Engineer: A loop phenylalanine, with cysteines nearby, marks our site on transcription elongation factor 1 homolog from Basidiomycota. The binder is an antibody Fv, with its heavy chain (HC) and light chain (LC) each numbered sequentially.

The target is: MGKRKKSTRTPGAGRKKMPPLDTVFTCLFCHHERAVSCKIDDKARIGYLSCKICGQNFSADTDTLSQPIDVYSQWIDACEDVADNY

The starting design is: VH: QVQLQQSGPRLVRPSQTLSLTCAISGDSIRAMYVYWSWIRQSPSRGLEWLGRTNLFPNPQNDYAVSVKSRITVNPDTSRNQFTLQLNSVTPEDTALYYCARQDMRRPDEDDPNSHYWGQGTLVTVSS VL: QSALTQPASVSGSPGQSITISCTGTSSDIGEFEAVNWYQQHPDKAPKVLLYEVSKRQSGVSSRFSGSKSGNTASLTISGLQAEDQADYHCSSVADEEPLVFGGGTKLTVL

A model of the two together, with the target as the first chain:
């Protein structure tokens, strides 16, 4: 009768890998999904946003912790700020 | 109802600057999510997008590659209008010129105004 | 040269269905859902019929429908009527421009 080794209850993955943050988004202008791309130039500390469908573009200052989604959020905030004062 | 009224000279000599004005009524040139465009039409090239301006959220201009070196589109917020300037014209620039409103925010806007075009201005470039 | 290719003319009889094609590349029609269709009667500005390939502008008859397969978009007019006789244009985004047009198609109703 073989000795049974004590099993671990942990499912096969030790540390769950977080999905990558999105780098493409829905355009506020033309409403196409996955039409807006955001990129960060780490050396220049500038984020860039562009829509491949309608051609909207935007740029904003970034820091070392900024991610593409943060540039998208800055664009939303800029649009909402103008809309609130419109 | 939005209306676009075009004005400007109908005859321009070669090498001169073509200038057209599009006056906006029933809307603001600062309208959110709107592009203000110039498009021309000729028998040889059909419809041809030339350029546009938008002021929301901040000023932006875009120009067609074929005319990028010669074109300027200027918004004038005080007069609620926008202009086309096309430098160094040739007879190949003879065309029917339209200004147009292109509203990108379709669900929340009046659909009949989303893609509204001016009446057209026939501009002849000839010596 | 037009960025998008349309047939120069098509014709049909009243009550028939006709289709107008608009062919581009993967970088304009193939990749995007950004095709628009315009109707232009003589001496008038173009008027939007369809946008985003298949969506009808408000007030446009359901006889007008649109589709896309690969790099070709299609406008279909069913139940052809005399007032449908006009020029028809397509547009899409392009590599460096937000709007490029086809060469136009003259529809004749026989």
């Amino acid at each position: 009768m073989g000795k049974r080794k004590k099993s671990t209850r942990t499912p096969g993955a030790g540390r769950k890998k977080m999905p990558p943050l999105d780098t493409v988004f829905t355009c506020l202008f033309c409403h196409h999904e996955r039409a807006v791309s955001c990129k960060i130039d780490d050396k220049a500390r500038i984020g860039y946003l562009s829509c491949k469908i309608c051609g909207q573009n935007f740029s904003a200052d970034t820091d070392t912790l900024s991610q593409p989604i943060d540039v998208y959020s800055q664009w939303i905030d800029a649009c909402e700020d103008v809309a609130d004062n419109y | 109802q939005v209306q676009l009224q075009q004005s400007g000279p109908r005859l321009v000599r070669p090498s001169q600057t073509l200038s057209l004005t599009c006056a906006i009524s029933g809307d603001s040139i600062r309208a959110m999510y709107v592009y203000w465009s110039w498009i021309r039409q000729s028998p040889s090239r059909g419809l041809e997008w030339l350029g546009r301006t938008n002021l929301f959220p901040n000023p932006q201009n875009d120009y067609a590659v074929s005319v990028k070196s010669r074109i300027t589109v200027n918004p004038d917020t005080s007069r609620n209008q926008f202009t086309l300037q096309l430098n160094s014209v040739t007879p190949e620039d003879t065309a029917l010129y339209y200004c147009a409103r292109q509203d990108m925010r379709r669900p929340d806007e009046d659909d009949p105004n989303s893609h509204y075009w001016g009446q057209g201005t026939l501009v002849t470039v000839s010596s | 040269q037009s960025a998008l290719t349309q047939p120069a003319s098509v014709s049909g009889s009243p009550g028939q269905s006709i289709t107008i094609s608009c062919t581009g590349t993967s970088s304009d029609i193939g990749e995007f859902e950004a095709v628009n269709w315009y109707q232009q009667h003589p001496d008038k500005a173009p008027k939007v019929l369809l946008y985003e390939v298949s969506k009808r502008q408000s007030g446009v008859s359901s006889r007008f429908s649109g589709s896309k397969s690969g790099n070709t978009a299609s406008l279909t007019i069913s139940g052809l009527q005399a007032e449908d006789q006009a020029d028809y244009h397509c547009s899409s985004v392009a590599d460096e421009e937000p709007l490029v047009f086809g060469g136009g198609t003259k529809l004749t109703v026989l």

Analyst: Every structure and outcome I describe is a computed view of the interface, and none is a laboratory measurement.

Engineer: What would you expect from HC Tyr33His/LC Glu52Val?

Analyst: Expect much weaker binding, so the starting design stays. HC Tyr33, in CDR-H1, rests against target Leu28 and Phe29, while LC Glu52 has no stable partner. The mutated antibody can't be placed reliably. A smaller, more polar ring may suit that greasy patch poorly, though neither mutation is isolated.

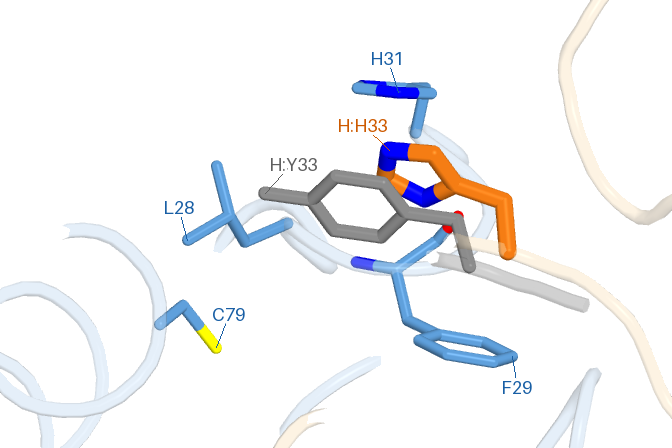
HC Tyr33His is shown with the old side chain gray, the new one orange, and target Leu28, Phe29, His31 and Cys79 blue. Only one of the repeated predictions is pictured each time, with dashes for its possible hydrogen bonds; a bond that most other predictions lack is treated as absent in the text.

Engineer: Does HC Tyr33Asn/Pro107Val sacrifice binding strength?

Analyst: Yes, predicted strength falls sharply, and no dependable binding arrangement emerges. HC Pro107, in CDR-H3, only grazes target His31 to begin with. I suspect that asparagine can't cover target Leu28 and Phe29 as tyrosine does, but replacing proline could also alter its loop.

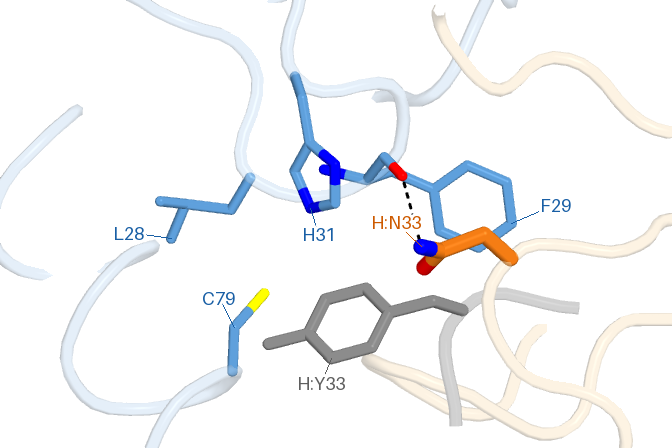
HC Tyr33Asn is shown with target Leu28, Phe29, His31 and Cys79.

Engineer: I only have budget for candidates that improve binding. Does HC Asn58Phe qualify?

Analyst: It qualifies; predicted binding goes up, making this the best design so far. The asparagine in CDR-H2 has no lasting contact, whereas phenylalanine nestles against the target's Phe58, Ala78 and Val82. The ring plausibly fills a hydrophobic patch between strand and helix. Elsewhere, hydrogen bonds appear from the HC Arg30 backbone to target Tyr86 and from HC Tyr35 to the target Cys54 backbone, although HC Met104 leaves target Phe29.

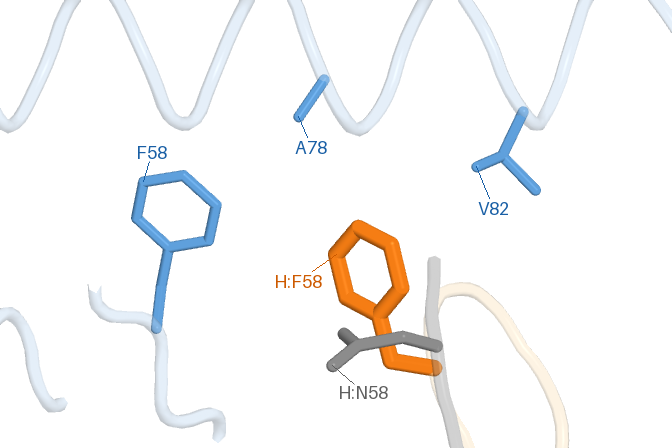
HC Asn58Phe is shown with target Phe58, Ala78 and Val82.

Engineer: What should I expect from adding HC Arg52Ile/LC Glu33Ser to that?

Analyst: Weaker predicted binding. HC Arg52, in CDR-H2, donates a hydrogen bond to the backbone of target Cys54. Isoleucine has no side-chain donor and finds no substitute contact. LC position 33 skims target His32 either way, so the lost bond is the likelier cause.

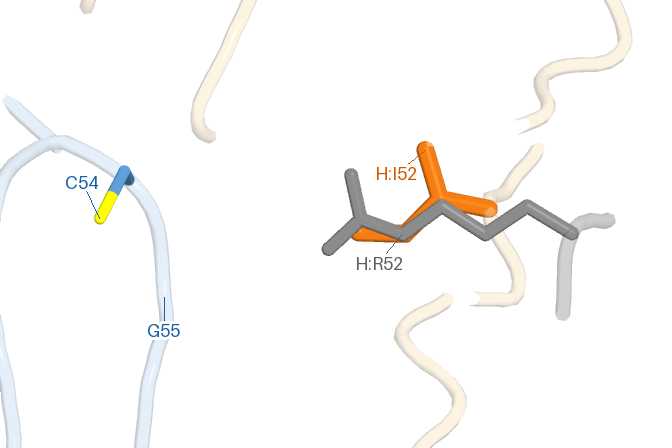
HC Arg52Ile is shown with target Cys54 and Gly55.

Engineer: Does HC Met32Phe/LC Glu52Asn give up strength?

Analyst: Yes, modelled binding weakens. HC Met32 lies against target Ala83 and Tyr86, and phenylalanine reaches Val82 as well, but HC Phe56 loses target Phe29 and Ala83. The rigid ring may crowd its neighbour. Meanwhile LC Glu52, which hydrogen-bonds to target His32 in the best design so far, becomes a shorter asparagine that hardly reaches it. Either mutation could be responsible.

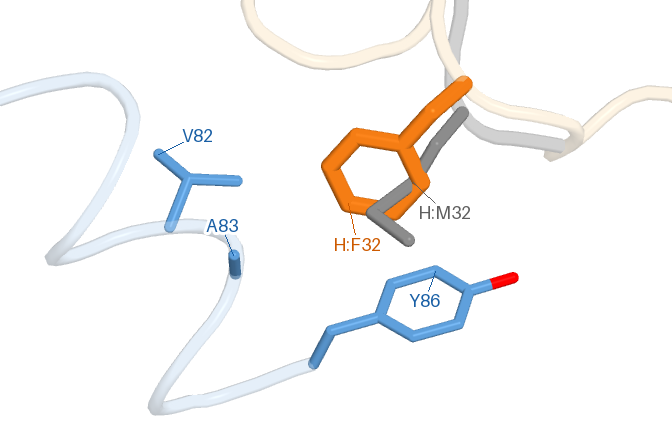
HC Met32Phe is shown with target Val82, Ala83 and Tyr86.

Engineer: Does HC Phe56Ile/Arg106Gln earn a place in my budget?

Analyst: It doesn't; predicted binding goes down. HC Phe56 spans target Phe29, Val82, Ala83 and Tyr86, and isoleucine keeps only Tyr86. That suggests this surface needs the breadth of a ring as well as hydrophobicity. HC position 106 merely trades a faint touch on target His31 for one on Cys30.

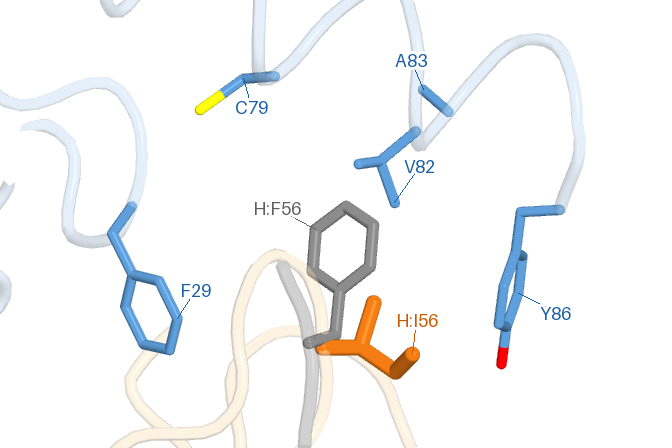
HC Phe56Ile is shown with target Phe29, Cys79, Val82, Ala83 and Tyr86.

Engineer: What would you expect with LC Glu33Asp/Val93Ile?

Analyst: Expect stronger binding, probably, and both mutations carry forward. In CDR-L1, position 33 goes from a glancing contact with target His32 to a hydrogen bond through its own backbone. In CDR-L3, isoleucine meets target Ile53 as valine does, perhaps more snugly with its extra carbon. HC Tyr35 and Met104 also regain target Phe29, while HC Phe56 loses it. I can't divide the credit.

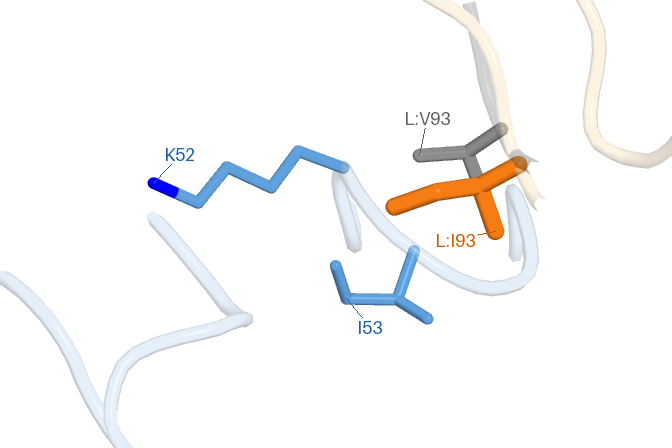
LC Val93Ile is shown with target Lys52 and Ile53.

Engineer: Is strength sacrificed with HC Met32Val/Asn54Gln?

Analyst: Yes, the prediction is weaker binding. Valine keeps target Tyr86 but lacks methionine's reach to Ala83. Glutamine turns a marginal contact with target Gln56 into a hydrogen bond, yet HC Tyr33, Tyr35 and Met104 lose target Leu28, Phe29 and Cys30, respectively. The new bond may not repay the lost packing.

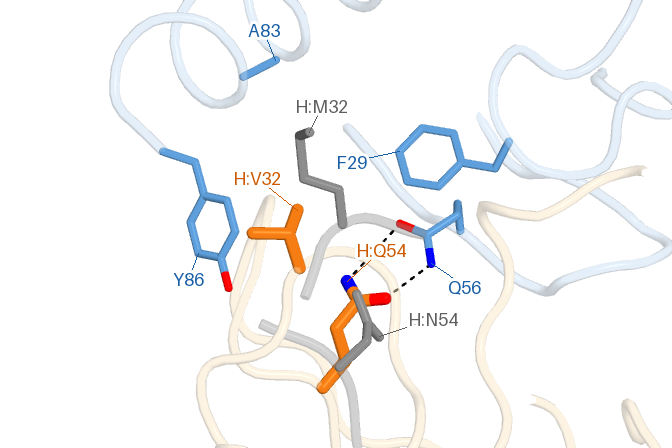
HC Met32Val/Asn54Gln is shown with target Phe29, Gln56, Ala83 and Tyr86.

Engineer: Does HC Tyr33Val/Phe58Gln qualify as an improvement?

Analyst: It doesn't; computed binding drops a long way. Valine still meets target Phe29 but misses Leu28. Glutamine stays against target Phe58 and hydrogen-bonds to the backbone of target Ser59, but abandons Ala78 and Val82 on the helix. Both mutations take an aromatic ring off a hydrophobic surface, so both may contribute.

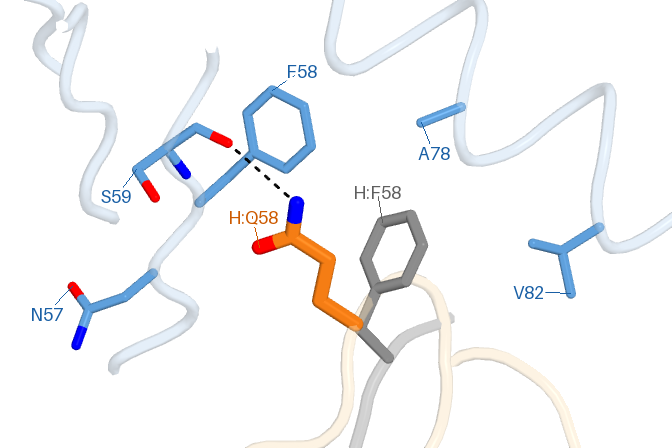
HC Phe58Gln is shown with target Asn57, Phe58, Ser59, Ala78 and Val82.

Engineer: What is your expectation for HC Ile29Val/Arg105Gly?

Analyst: Stronger predicted binding, so this becomes the best design so far. HC position 29 has no persistent target contact before or after, and HC position 105 only brushes target Phe29 and His31 in either form. Some packing against target Leu28, Phe29 and Cys30 even disappears. The contacts don't explain this gain.

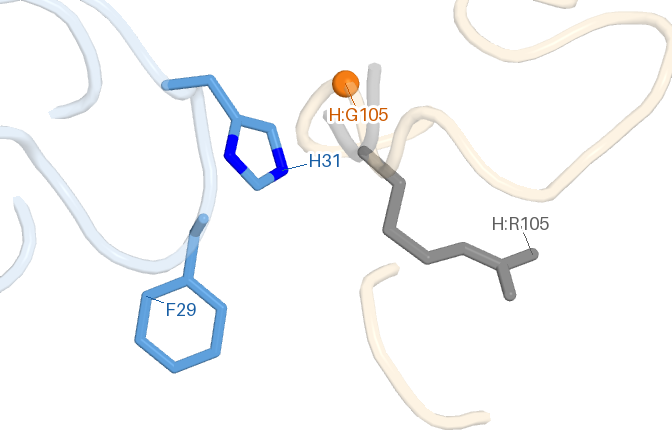
HC Arg105Gly is shown with target Phe29 and His31.

Engineer: Does LC Pro98Gln cost any strength?

Analyst: Yes, it is predicted to bind less well. This CDR-L3 proline lightly touches target Ile53 and Cys54, and glutamine holds on to neither. Packing gained elsewhere, including LC Glu97 against target Lys52, doesn't compensate. Proline's rigid backbone may help shape the loop, which would make it more valuable than its contacts suggest.

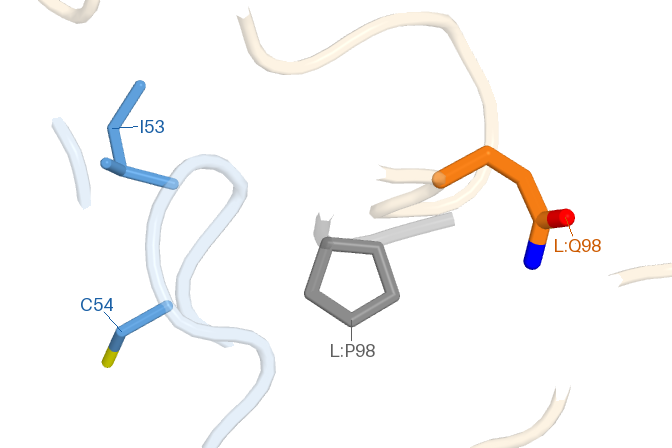
LC Pro98Gln is shown with target Ile53 and Cys54.

Engineer: If I only pay for gains, does HC Tyr35Asp/Arg52Ile qualify?

Analyst: It doesn't; expected binding is far weaker, and the antibody's placement becomes uncertain. HC Tyr35 and Arg52 both hydrogen-bond to the target Cys54 backbone, and the tyrosine also bonds to target Gln56. Neither a short, negative aspartate nor isoleucine can stand in as a donor, so this candidate probably dismantles a polar anchor.

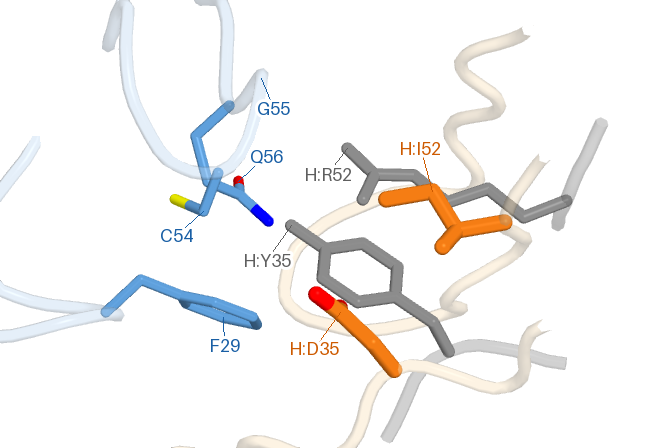
HC Tyr35Asp/Arg52Ile is shown with target Phe29, Cys54, Gly55 and Gln56.

Engineer: What would you expect from HC Arg52Ile/LC Glu31Gln?

Analyst: Expect much weaker binding, with no trustworthy model of the complex. The mutations remove the arginine that bonds to target Cys54 and the charge behind LC Glu31's salt bridge to target Lys52. The drop is larger than with HC Arg52Ile/LC Glu33Ser, perhaps because the losses compound, though the parent design also differs.

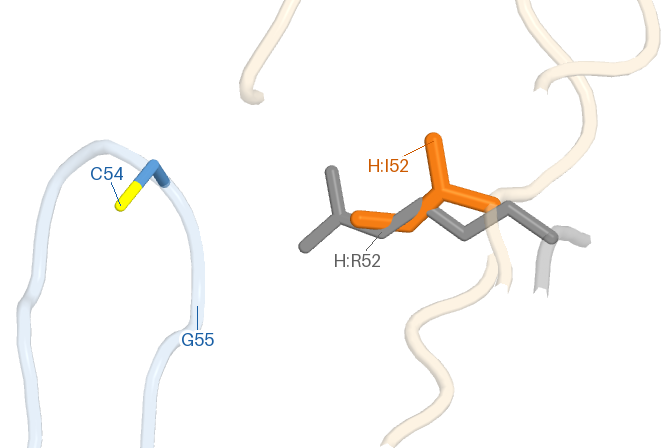
HC Arg52Ile is shown with target Cys54 and Gly55.

Engineer: Does HC His115Gly/LC Gln57Pro sacrifice binding strength?

Analyst: No, predicted strength improves, and both are kept. Neither position, in CDR-H3 and CDR-L2 respectively, engages the target before or after. Elsewhere, HC Gln60 settles against target Gln56, LC Ala34 against target Ile53, and LC Glu52 against target His32, while the LC Glu31 salt bridge goes. Glycine and proline change backbone flexibility, so an indirect adjustment of the loops is plausible.

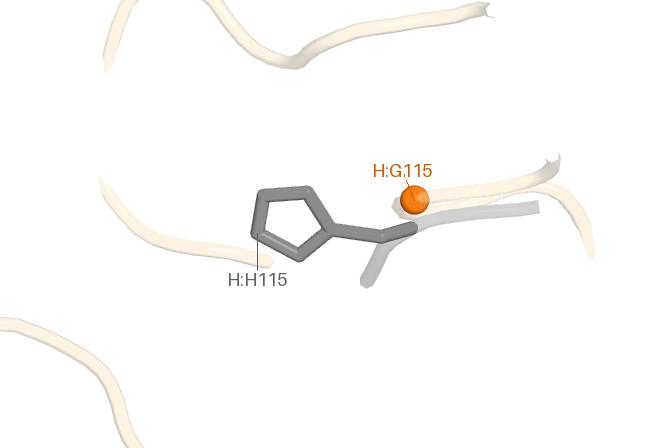
HC His115Gly is shown, with no target residue close enough to draw.

Engineer: Would HC Pro57Glu qualify for my budget?

Analyst: It wouldn't; modelled binding falls steeply. This CDR-H2 proline tucks against target Phe29 and Cys79, and with glutamate no convincing placement remains. A charge probably suits that nonpolar spot badly, and the proline may also hold HC Phe56 and Phe58 in position on either side.

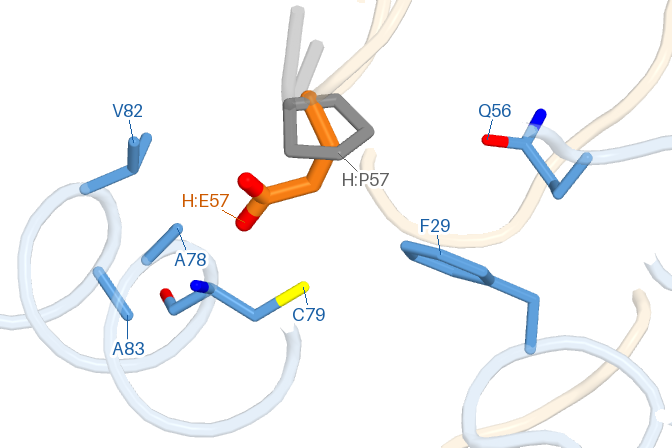
HC Pro57Glu is shown with target Phe29, Gln56, Ala78, Cys79, Val82 and Ala83.

Engineer: What would HC Tyr33Leu/Gln60Tyr do?

Analyst: Expect far weaker binding. HC Gln60 hydrogen-bonds to the backbone of target Gly55 and Asn57, whereas tyrosine only leans on Asn57. Leucine preserves the contact with target Phe29, but the antibody shifts and HC Arg52 loses its bond to target Cys54. An amide, able to donate and accept, likely matches this strand better than a bulky ring, though the leucine may share the blame.

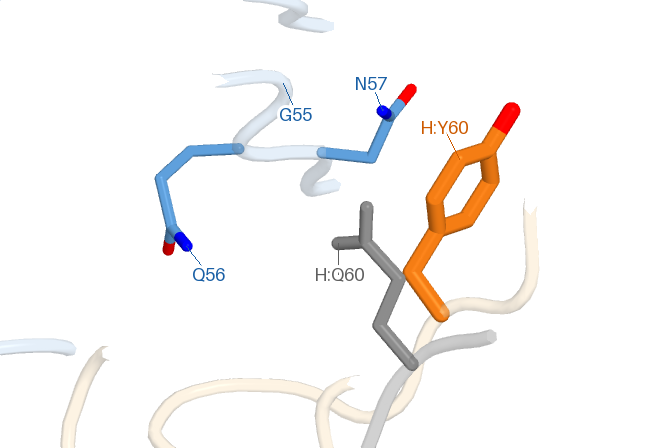
HC Gln60Tyr is shown with target Gly55, Gln56 and Asn57.

Engineer: Which design comes out best overall?

Analyst: The one carrying HC Ile29Val/Asn58Phe/Arg105Gly/His115Gly and LC Glu33Asp/Gln57Pro/Val93Ile. It is predicted to bind far better than the start, with a confidently modelled interface.

Its sequence is: VH: QVQLQQSGPRLVRPSQTLSLTCAISGDSVRAMYVYWSWIRQSPSRGLEWLGRTNLFPFPQNDYAVSVKSRITVNPDTSRNQFTLQLNSVTPEDTALYYCARQDMGRPDEDDPNSGYWGQGTLVTVSS VL: QSALTQPASVSGSPGQSITISCTGTSSDIGEFDAVNWYQQHPDKAPKVLLYEVSKRPSGVSSRFSGSKSGNTASLTISGLQAEDQADYHCSSIADEEPLVFGGGTKLTVL

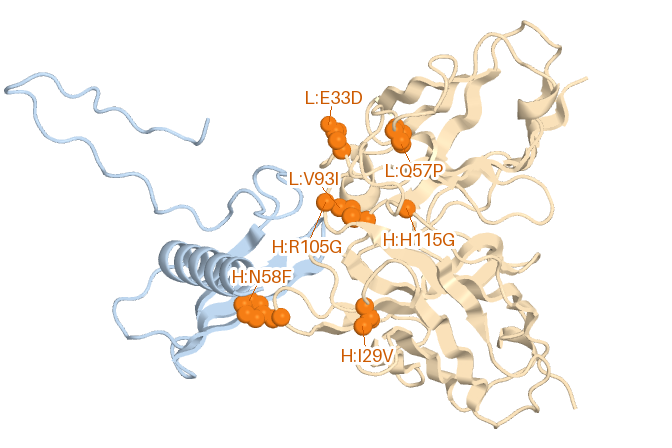
The whole final complex is shown with the target pale blue, the binder pale orange, and side chains that differ from the start as orange spheres.

Engineer: So what does this target want from a binder?

Analyst: The predictions favor broad hydrophobic cover over target Phe29 and the stretch from Ala78 to Tyr86. That means aromatic rings at HC 33, 56 and 58, proline at HC 57, and flexible methionine at HC 32. HC Asn58Phe is the only gain traced to a single mutation.

Along target Cys54 to Asn57, they favor side chains that hydrogen-bond to the backbone: HC Tyr35, Arg52 and Gln60. Beside that, LC Phe32 and Ile93 cover target Lys52 and Ile53, and LC Asp95 pairs with the lysine's charge.

They argue against shrinking those aromatic rings, removing the hydrogen-bond donors, placing a charge at HC 57 or trading LC Pro98 for glutamine. Only the proline losses are isolated, so the other warnings are inferences from paired mutations.